How can a small protein grip a surface made of exposed strands and loops? This site, on a family 2 glycosyltransferase from Geminocystaceae, mixes nonpolar side chains with histidines, arginines and open backbone groups, and a binder must make up for the water it strips from any polar atom. Our candidate is a 69-residue minibinder. All structures and shifts in binding here are computed predictions, not observations.

Target sequence: MVSLITTSKDRPRYLMECAKSVNSQLKQPHEWIIVIDGDDHAYEPVKDFVKKLVPQTVFHHAGDVGRNHALRIAHSLVTTDTVGWLDDDDTLHPHCLLECDKDVPFIYTDFYCVRGNAVPVIGIRNTKPYSYDTLLKDNIVFHYHQYSMALYDAVGGIDPTFDTTMDYELCLRLLRDVQPHKINIPLYFYRIHPYSITGRKRDRQILNKQRAINKNNK

Starting binder: SIDDYDWEVENLTDEEFKKYAPKILDVIEGYDPDIKVRLIKIRLDDDGIVYAKVIDEKGRVAMPIEIFQ

Structure prediction before any mutation:
Amino acid sequence: MVSLITTSKDRPRYLMECAKSVNSQLKQPHEWIIVIDGDDHAYEPVKDFVKKLVPQTVFHHAGDVGRNHALRIAHSLVTTDTVGWLDDDDTLHPHCLLECDKDVPFIYTDFYCVRGNAVPVIGIRNTKPYSYDTLLKDNIVFHYHQYSMALYDAVGGIDPTFDTTMDYELCLRLLRDVQPHKINIPLYFYRIHPYSITGRKRDRQILNKQRAINKNNK
Amino acid sequence: SIDDYDWEVENLTDEEFKKYAPKILDVIEGYDPDIKVRLIKIRLDDDGIVYAKVIDEKGRVAMPIEIFQ
């Protein structure tokens, strides 16, 4: 059984398309844990929509704690052996959770890219071959991925000193001694932000990425 | 299935069409399974990128698709 986790801050409308994709899964998650990282009453109307489509959804309001802490809270609420990541601005292919129903400690898939807002352009991408050396250069195990809660607990979970790139840093620890299982099927729709946004806070992300690499380089 | 749809194909061999058409259909199923498709246009440009457009029953472009190598 798999539990999905999602964090969301200041963008409740993305959860509507996100929830439609969970409702369309050929194999339903056991639970969908949504941690709202902010005190935003705008989420109340979206909660009713989401619960109608996906009744196993659990909402948790964390206050304005930051994405790293919201992710730690989301993992603490998981009641199953397996956790899968679904970002609030992304959607799952309907076959995702069925194809990923395997008894292995870490799974990741190929993905589609989505650009634009009004009529989204959807690009098809193949992922690179896996090696830990390649992972030390770039996060090649993103979207979709899921892993055992036992593995998450064994590595100590999200490092709270990473307020960005915490997902990449976690994957470096999850996969230090574990070979991931790759499913060579695009099972996730990843939203790409426009270039006009990309330069504004990237310096912090670059520094944290290098710190994550330095921390986890054998 | 590929045969369930009307296609307008430009600058693709039969082998290229057989390679890319299933990927286009998977995007349609995965992103908007409720879409009512009238026509799918697909072409290969000189840049090596396959472009597709999904045309809905109202004649609008509902889903432009790009396949990179």

The binder initially meets the target with its first helix and its fourth strand. Each round makes changes to the incumbent, the best binder so far.

Q: Round 1 tries Y31M, P64Y and E66F. Helix residue Tyr31 rests on target Val114, Pro120, Ile122 and Phe189. On the strand, Pro64 covers target Val119 through Val121, Glu66 forms a salt bridge with target Arg115, and both hydrogen-bond to the target backbone. Would you expect these changes to loosen the hold?

A: Yes, the predicted hold loosens greatly, and no reliable bound arrangement emerges. Losing the well-surrounded Tyr31 ring may matter, but the three effects cannot be separated.

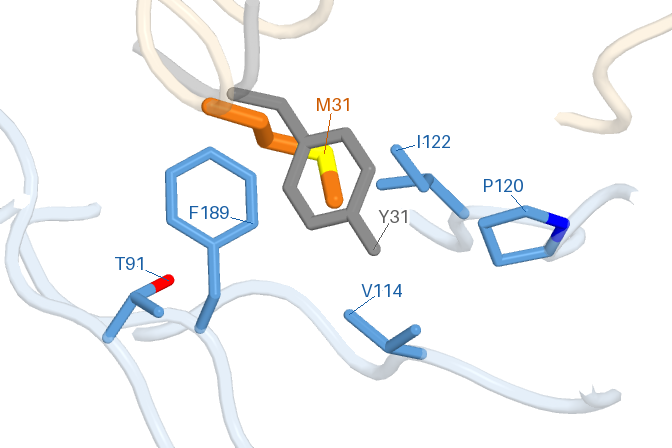
Y31M overlaid on the incumbent's pose, with the old side chain gray, the new one orange, and target residues including Val114, Pro120, Ile122 and Phe189 blue. Dashes in these pictures mark polar contacts in a single prediction; a bond that most other predictions lack is treated as absent in the text.

Q: Round 2 makes R38K on the second strand, where Arg38 has no lasting contact with the target. Should I worry that it might wreck binding?

A: Yes, binding is predicted to worsen, and the binder's placement becomes uncertain. The contacts do not explain this.

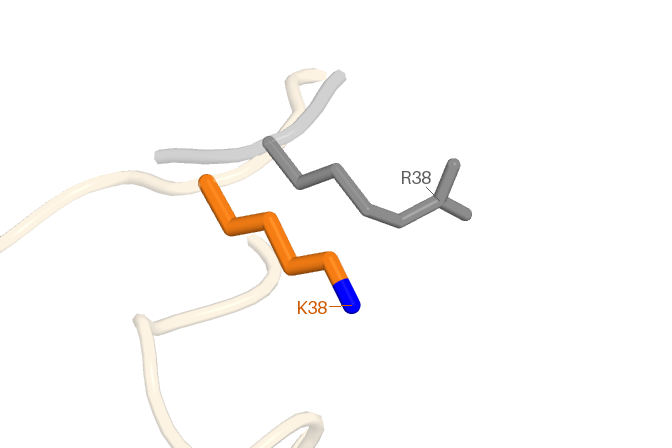
R38K, with no target residue near enough to draw.

Q: Round 3 combines K23D, E66F and F68Y. Helix residue Lys23 lies against target Ile124, Glu66 pairs with target Arg115, and Phe68 leans on target Arg125. After these changes, how well does the binder bind?

A: Probably far less well, with no dependable pose. Reversing a helix charge or losing the salt bridge could contribute, but no single change can be blamed.

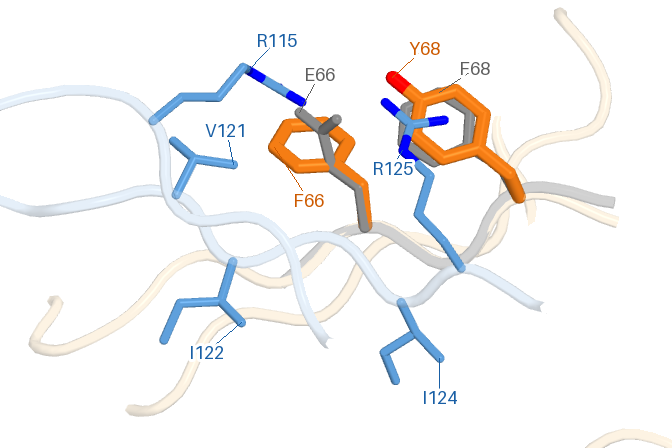
E66F and F68Y overlaid on the incumbent's pose, near target Arg115, Val121, Ile124 and Arg125.

Q: Round 4 tests V27W alone. On the helix, Val27 nestles against target Tyr112 and Ile122. Is this variant a stronger binder than the incumbent?

A: No, it is predicted to be much weaker, and it finds no settled position. The likely reason is that tryptophan is too bulky for the space between helix and target.

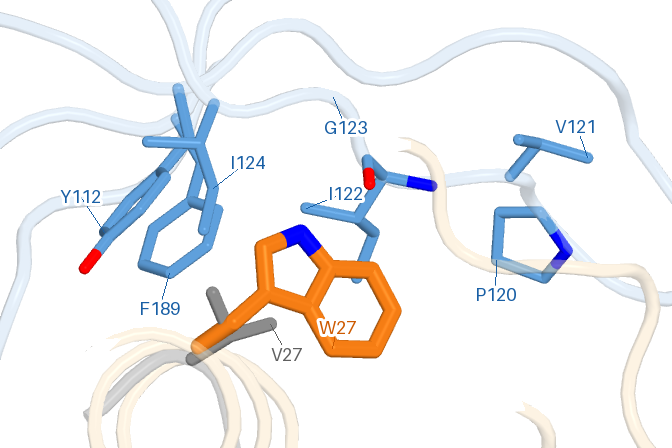
V27W overlaid on the incumbent's pose, among target Tyr112, Ile122, Ile124 and Phe189.

Q: Round 5 brings V27S, E66K and I67V. Val27 touches target Tyr112 and Ile122, Glu66 pairs with target Arg115, and Ile67 meets target Ile124. Would you expect a looser hold?

A: Yes, a far looser one is predicted, without a trustworthy pose. Lysine would put a positive charge beside target Arg115, while the other changes remove nonpolar surface. Any of these could hurt.

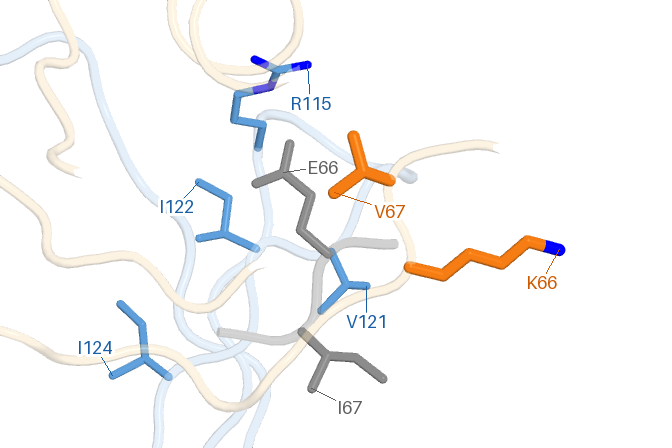
E66K and I67V, with target Arg115, Val121, Ile122 and Ile124.

Q: Round 6 makes K23A, Y31M and E66V. Lys23 touches target Ile124, Tyr31 covers the patch around target Phe189, and Glu66 reaches target Arg115 and Val121. I'm worried about binding. Should I be?

A: Yes, it is predicted to worsen sharply, and the complex is too uncertain to read. Methionine may be a poor substitute for the broad tyrosine ring, though it again arrives with other changes.

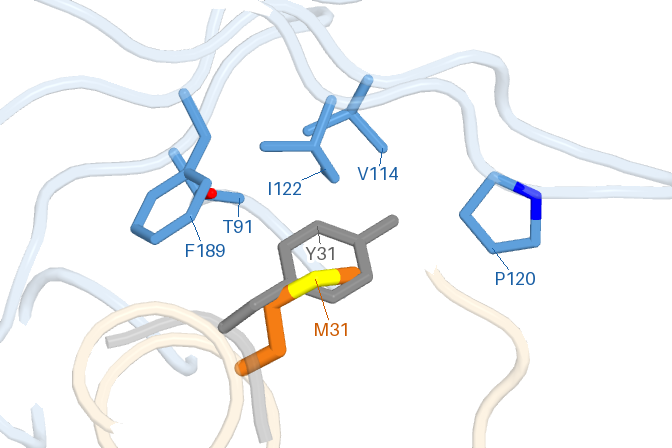
Y31M, with target Val114, Pro120, Ile122 and Phe189.

Q: Round 7 alters the helix with V27M, G30F and Y31M. Val27 and Tyr31 both contact target Ile122, while Gly30 skims target Leu92, His93, Pro94 and Phe189. How well does the binder bind afterward?

A: Probably much less well, and no clear docking emerges. Extra bulk at positions 27 and 30 may push the helix away, and the missing tyrosine could add to the loss. The starting design remains the incumbent.

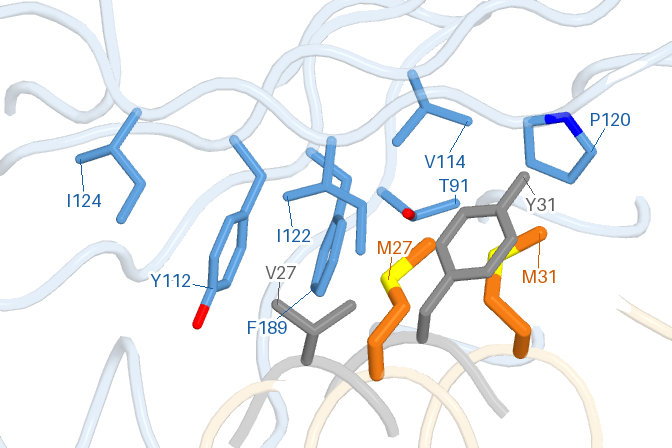
Y31M and V27M, with target Tyr112, Val114, Ile122 and Phe189.

Q: Round 8 tries K18R, D45A and F68Y. Lys18 on the helix and Asp45 on the second strand have no persistent target contacts, and Phe68 rests on target Arg125. Is this variant stronger than the incumbent?

A: Yes, it is predicted to be far stronger, and all three changes carry forward. Tyr68 keeps the arginine contact and adds a backbone hydrogen bond to target Ile124, which binder Ile65 now also touches. Binder Tyr31 and Pro64 lose their packing against target Pro120, as does Met63 against target Ile122. Longer strand pairing plausibly explains the gain, although the tyrosine is not tested alone.

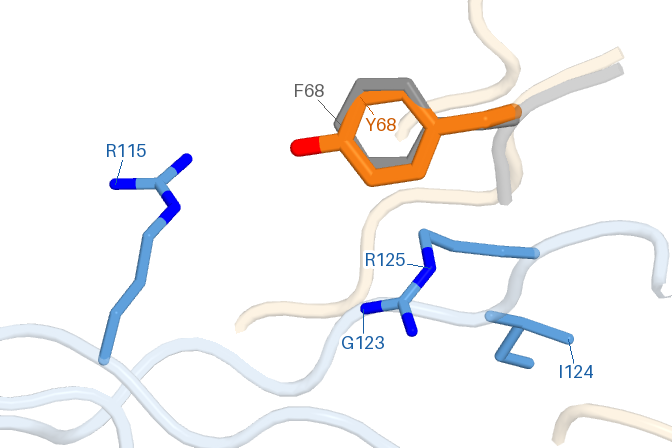
F68Y, with target Arg115, Gly123, Ile124 and Arg125.

Q: Round 9 makes M63Y on the fourth strand, where Met63 now only grazes target Ile122. Would you expect it to loosen the hold?

A: Yes, the modelled hold loosens. Yet Tyr63 settles against target Pro120 and Ile122, and binder Tyr31 regains target Pro120. These added contacts leave the decline unexplained, a reminder that touching more need not mean fitting better.

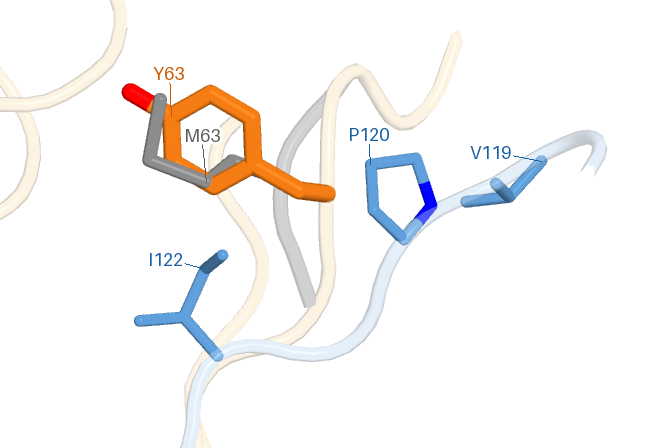
M63Y, with target Val119, Pro120 and Ile122.

Q: Round 10 tests E29M on the helix. In the starting complex, Glu29 hydrogen-bonds to target His95. Should I fear for binding?

A: Yes, a large loss is predicted. Met29 lies along target His93, Pro94 and His95 but makes no hydrogen bond. This histidine-bearing loop seems to prefer a polar, perhaps acidic, neighbor to a greasy one.

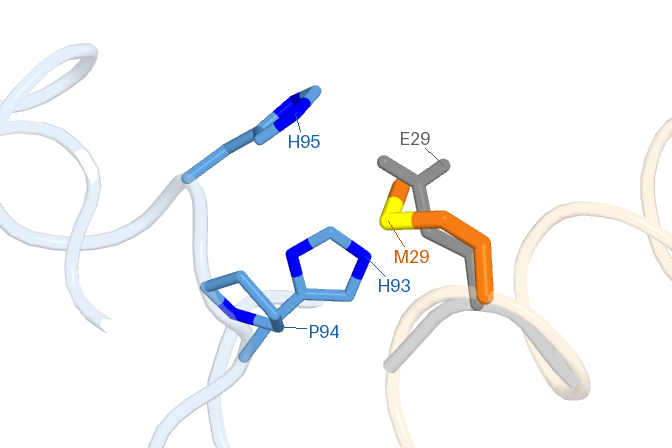
E29M, with target His93, Pro94 and His95.

Q: Round 11 pairs E66R with Q69H. Glu66 bridges to target Arg115 and touches target Val121, while the terminal Gln69 brushes target Asn126. After both changes, how well does the binder bind?

A: Probably far less well, with no convincing bound pose. Repulsion between the new arginine and target Arg115 is a reasonable inference, consistent with lysine in round 5, though neither charge reversal is isolated.

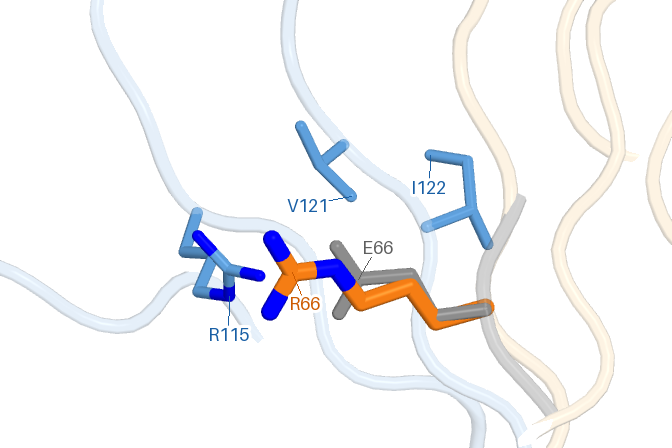
E66R overlaid on the incumbent's pose, near target Arg115, Val121 and Ile122.

Q: Round 12 makes P64L. Pro64 touches target Val119 and Val121 and shares a backbone hydrogen bond with target Ile122. Is the variant a stronger binder than the incumbent?

A: Yes, it is predicted to be stronger and becomes the incumbent. Leu64 keeps those contacts and adds a backbone hydrogen bond to target Pro120. Proline has no amide hydrogen to donate, so replacing it probably lets the strands pair further. Elsewhere, Tyr31 regains target Pro120, while Asp26 and Ile65 stop packing against target His93 and Ile124, respectively.

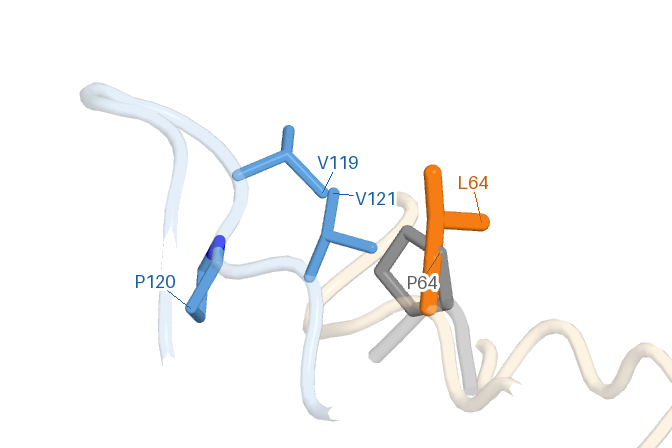
P64L, with target Val119, Pro120 and Val121.

Q: Round 13 tries L64Y. Leu64 lies on target Val119 and Val121 and bonds to the backbone of target Pro120 and Ile122. Would you expect the hold to loosen?

A: No, the predicted hold is about the same, and Leu64 stays. Tyr64 makes the same contacts, and binder Asp26 again rests against target His93. The backbone here appears to matter more than side-chain shape.

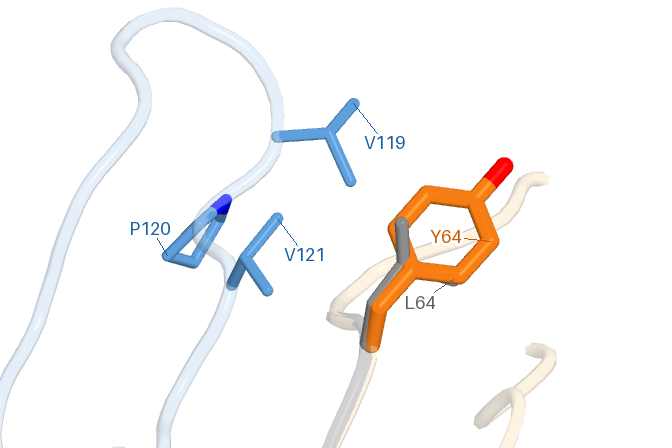
L64Y, with target Val119, Pro120 and Val121.

Q: Round 14 combines D46E and Y68F. Loop residue Asp46 has no regular target partner, and Tyr68 shares a backbone hydrogen bond with target Ile124. I'm worried this might wreck binding. Should I be?

A: No, predicted binding hardly moves, and the incumbent stands. Still, Phe68 has no stable contact, Glu66 loses its backbone bond to target Ile124, and Ile67 slips off that same residue. Why these losses cost so little is unclear, and the result cautions against crediting round 8 to tyrosine alone.

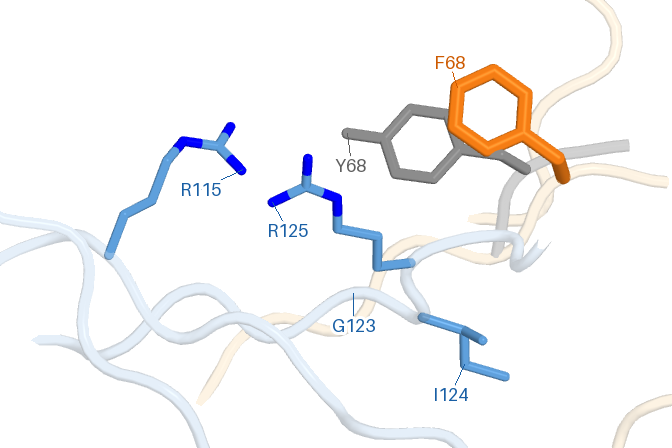
Y68F, with target Arg115, Gly123, Ile124 and Arg125.

Q: Round 15 brings L44K and Q69E. Leu44, on the second strand, makes no sustained target contact, and Gln69 just reaches target Asn126. How well does the binder bind now?

A: Probably about as well as before, so neither change is kept. Lys44 finds no partner and Glu69 remains a glancing contact, which may be why the new charges matter little.

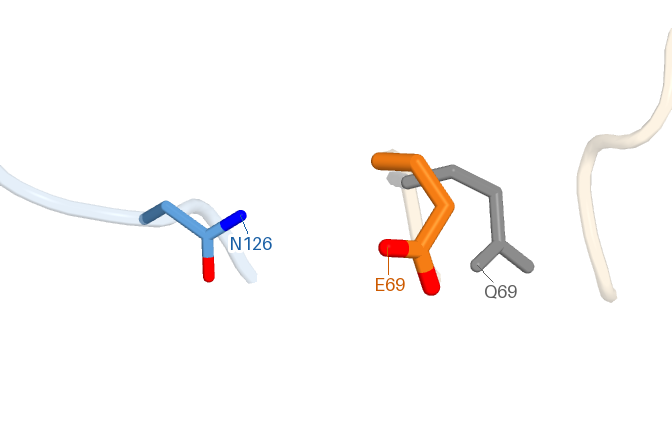
Q69E, with target Asn126.

Q: Round 16 makes K23M and V27A on the helix. Lys23 now only brushes target Ile124, while Val27 presses on target Tyr112, Ile122 and Ile124. Is this variant stronger than the incumbent?

A: Yes, its computed binding is stronger, and both changes are kept. Met23 packs against target Ile124, and Ala27 retains only target Tyr112. Methionine may cover the isoleucine better while alanine lets the helix sit more comfortably, but their shares are unknown.

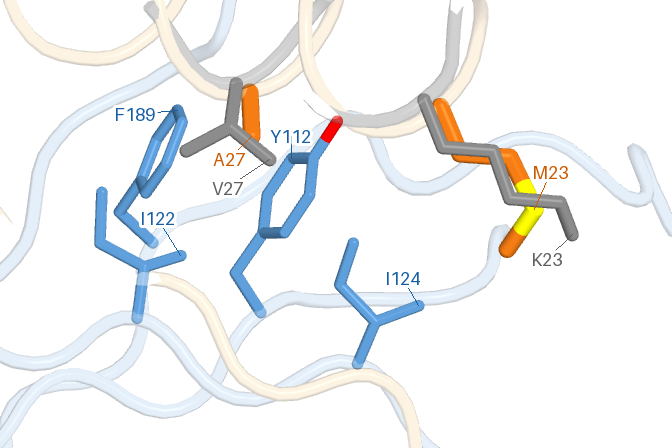
V27A and K23M, with target Tyr112, Ile122, Ile124 and Phe189.

Q: Round 17 tries A27F and P33L. Ala27 touches target Tyr112, and loop residue Pro33 lightly meets target Ser24 and Pro94. Would you expect these changes to loosen the hold?

A: Yes, it is predicted to loosen greatly. Phe27 spreads across target Tyr112, Ile122, Gly123 and Ile124, Leu33 grazes only target Ser24, and binder Tyr68 loses its backbone bond to target Ile124. The ring probably crowds the strand pairing, echoing tryptophan in round 4, although removing the proline may contribute.

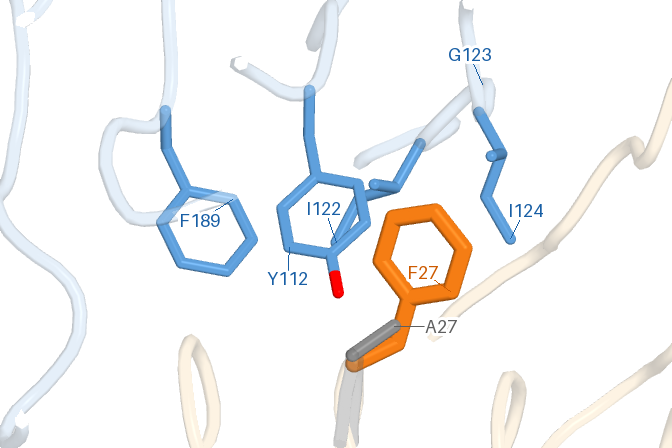
A27F, with target Tyr112, Ile122, Gly123 and Ile124.

Q: Round 18 combines D26A, L64I and E66M. Helix residue Asp26 has a backbone-mediated hydrogen bond to target His93, Leu64 covers target Val119 and Val121, and Glu66 bridges to target Arg115. Should I worry about binding?

A: No, it is predicted to stay about level, and the incumbent remains. Ala26 and Ile64 preserve their predecessors' contacts. Met66 gives up the salt bridge but keeps target Val121 and the backbone bonds to target Ile122 and Ile124. The bridge thus seems dispensable here, unless the other changes offset its loss.

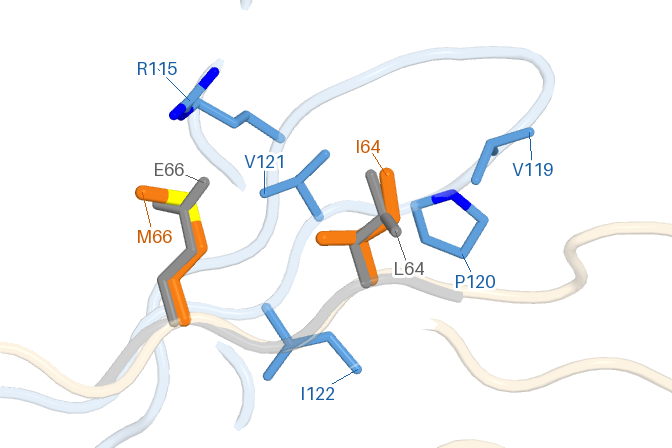
E66M and L64I, with target Arg115, Val119, Pro120, Val121 and Ile122.

The best design is the round 16 incumbent, carrying K18R, K23M, V27A, D45A, P64L and F68Y. It is predicted to bind far better than the start, with a confidently modelled interface.

Final binder: SIDDYDWEVENLTDEEFRKYAPMILDAIEGYDPDIKVRLIKIRLADDGIVYAKVIDEKGRVAMLIEIYQ

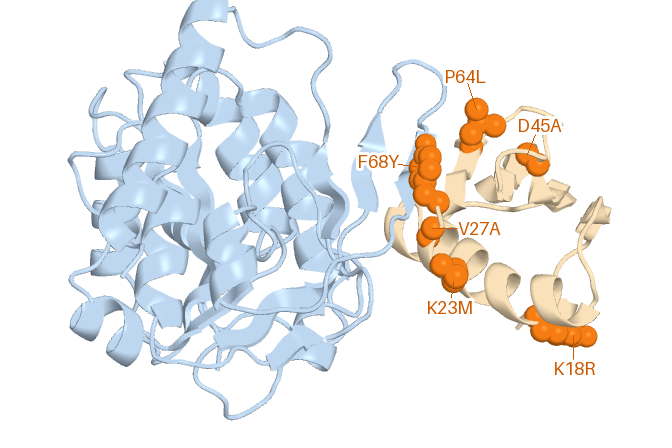
The whole final complex, with the target pale blue, the binder pale orange, and side chains that differ from the start as orange spheres.

The predictions favor a binder strand that pairs with the target backbone from Pro120 to Ile124. Binder position 64 does best with a free backbone amide and a side chain that covers target Val119 and Val121, whether leucine, isoleucine or tyrosine. Position 66 suits glutamate beside target Arg115, with methionine apparently tolerated. Binder Ile67 and Tyr68 rest on target Ile124 and Arg125, though phenylalanine at 68 fares similarly.

On the helix, the predictions favor nonpolar Met23 together with a small residue at 27, glutamate over methionine at 29, and Tyr31 on the patch formed by target Val114, Pro120, Ile122 and Phe189. They argue against large aromatic rings at binder position 27, tyrosine at 63 and, for unclear reasons, lysine at 38. Methionine at 31 and a positive charge, phenylalanine or valine at 66 also look risky, although that evidence comes only from combined changes.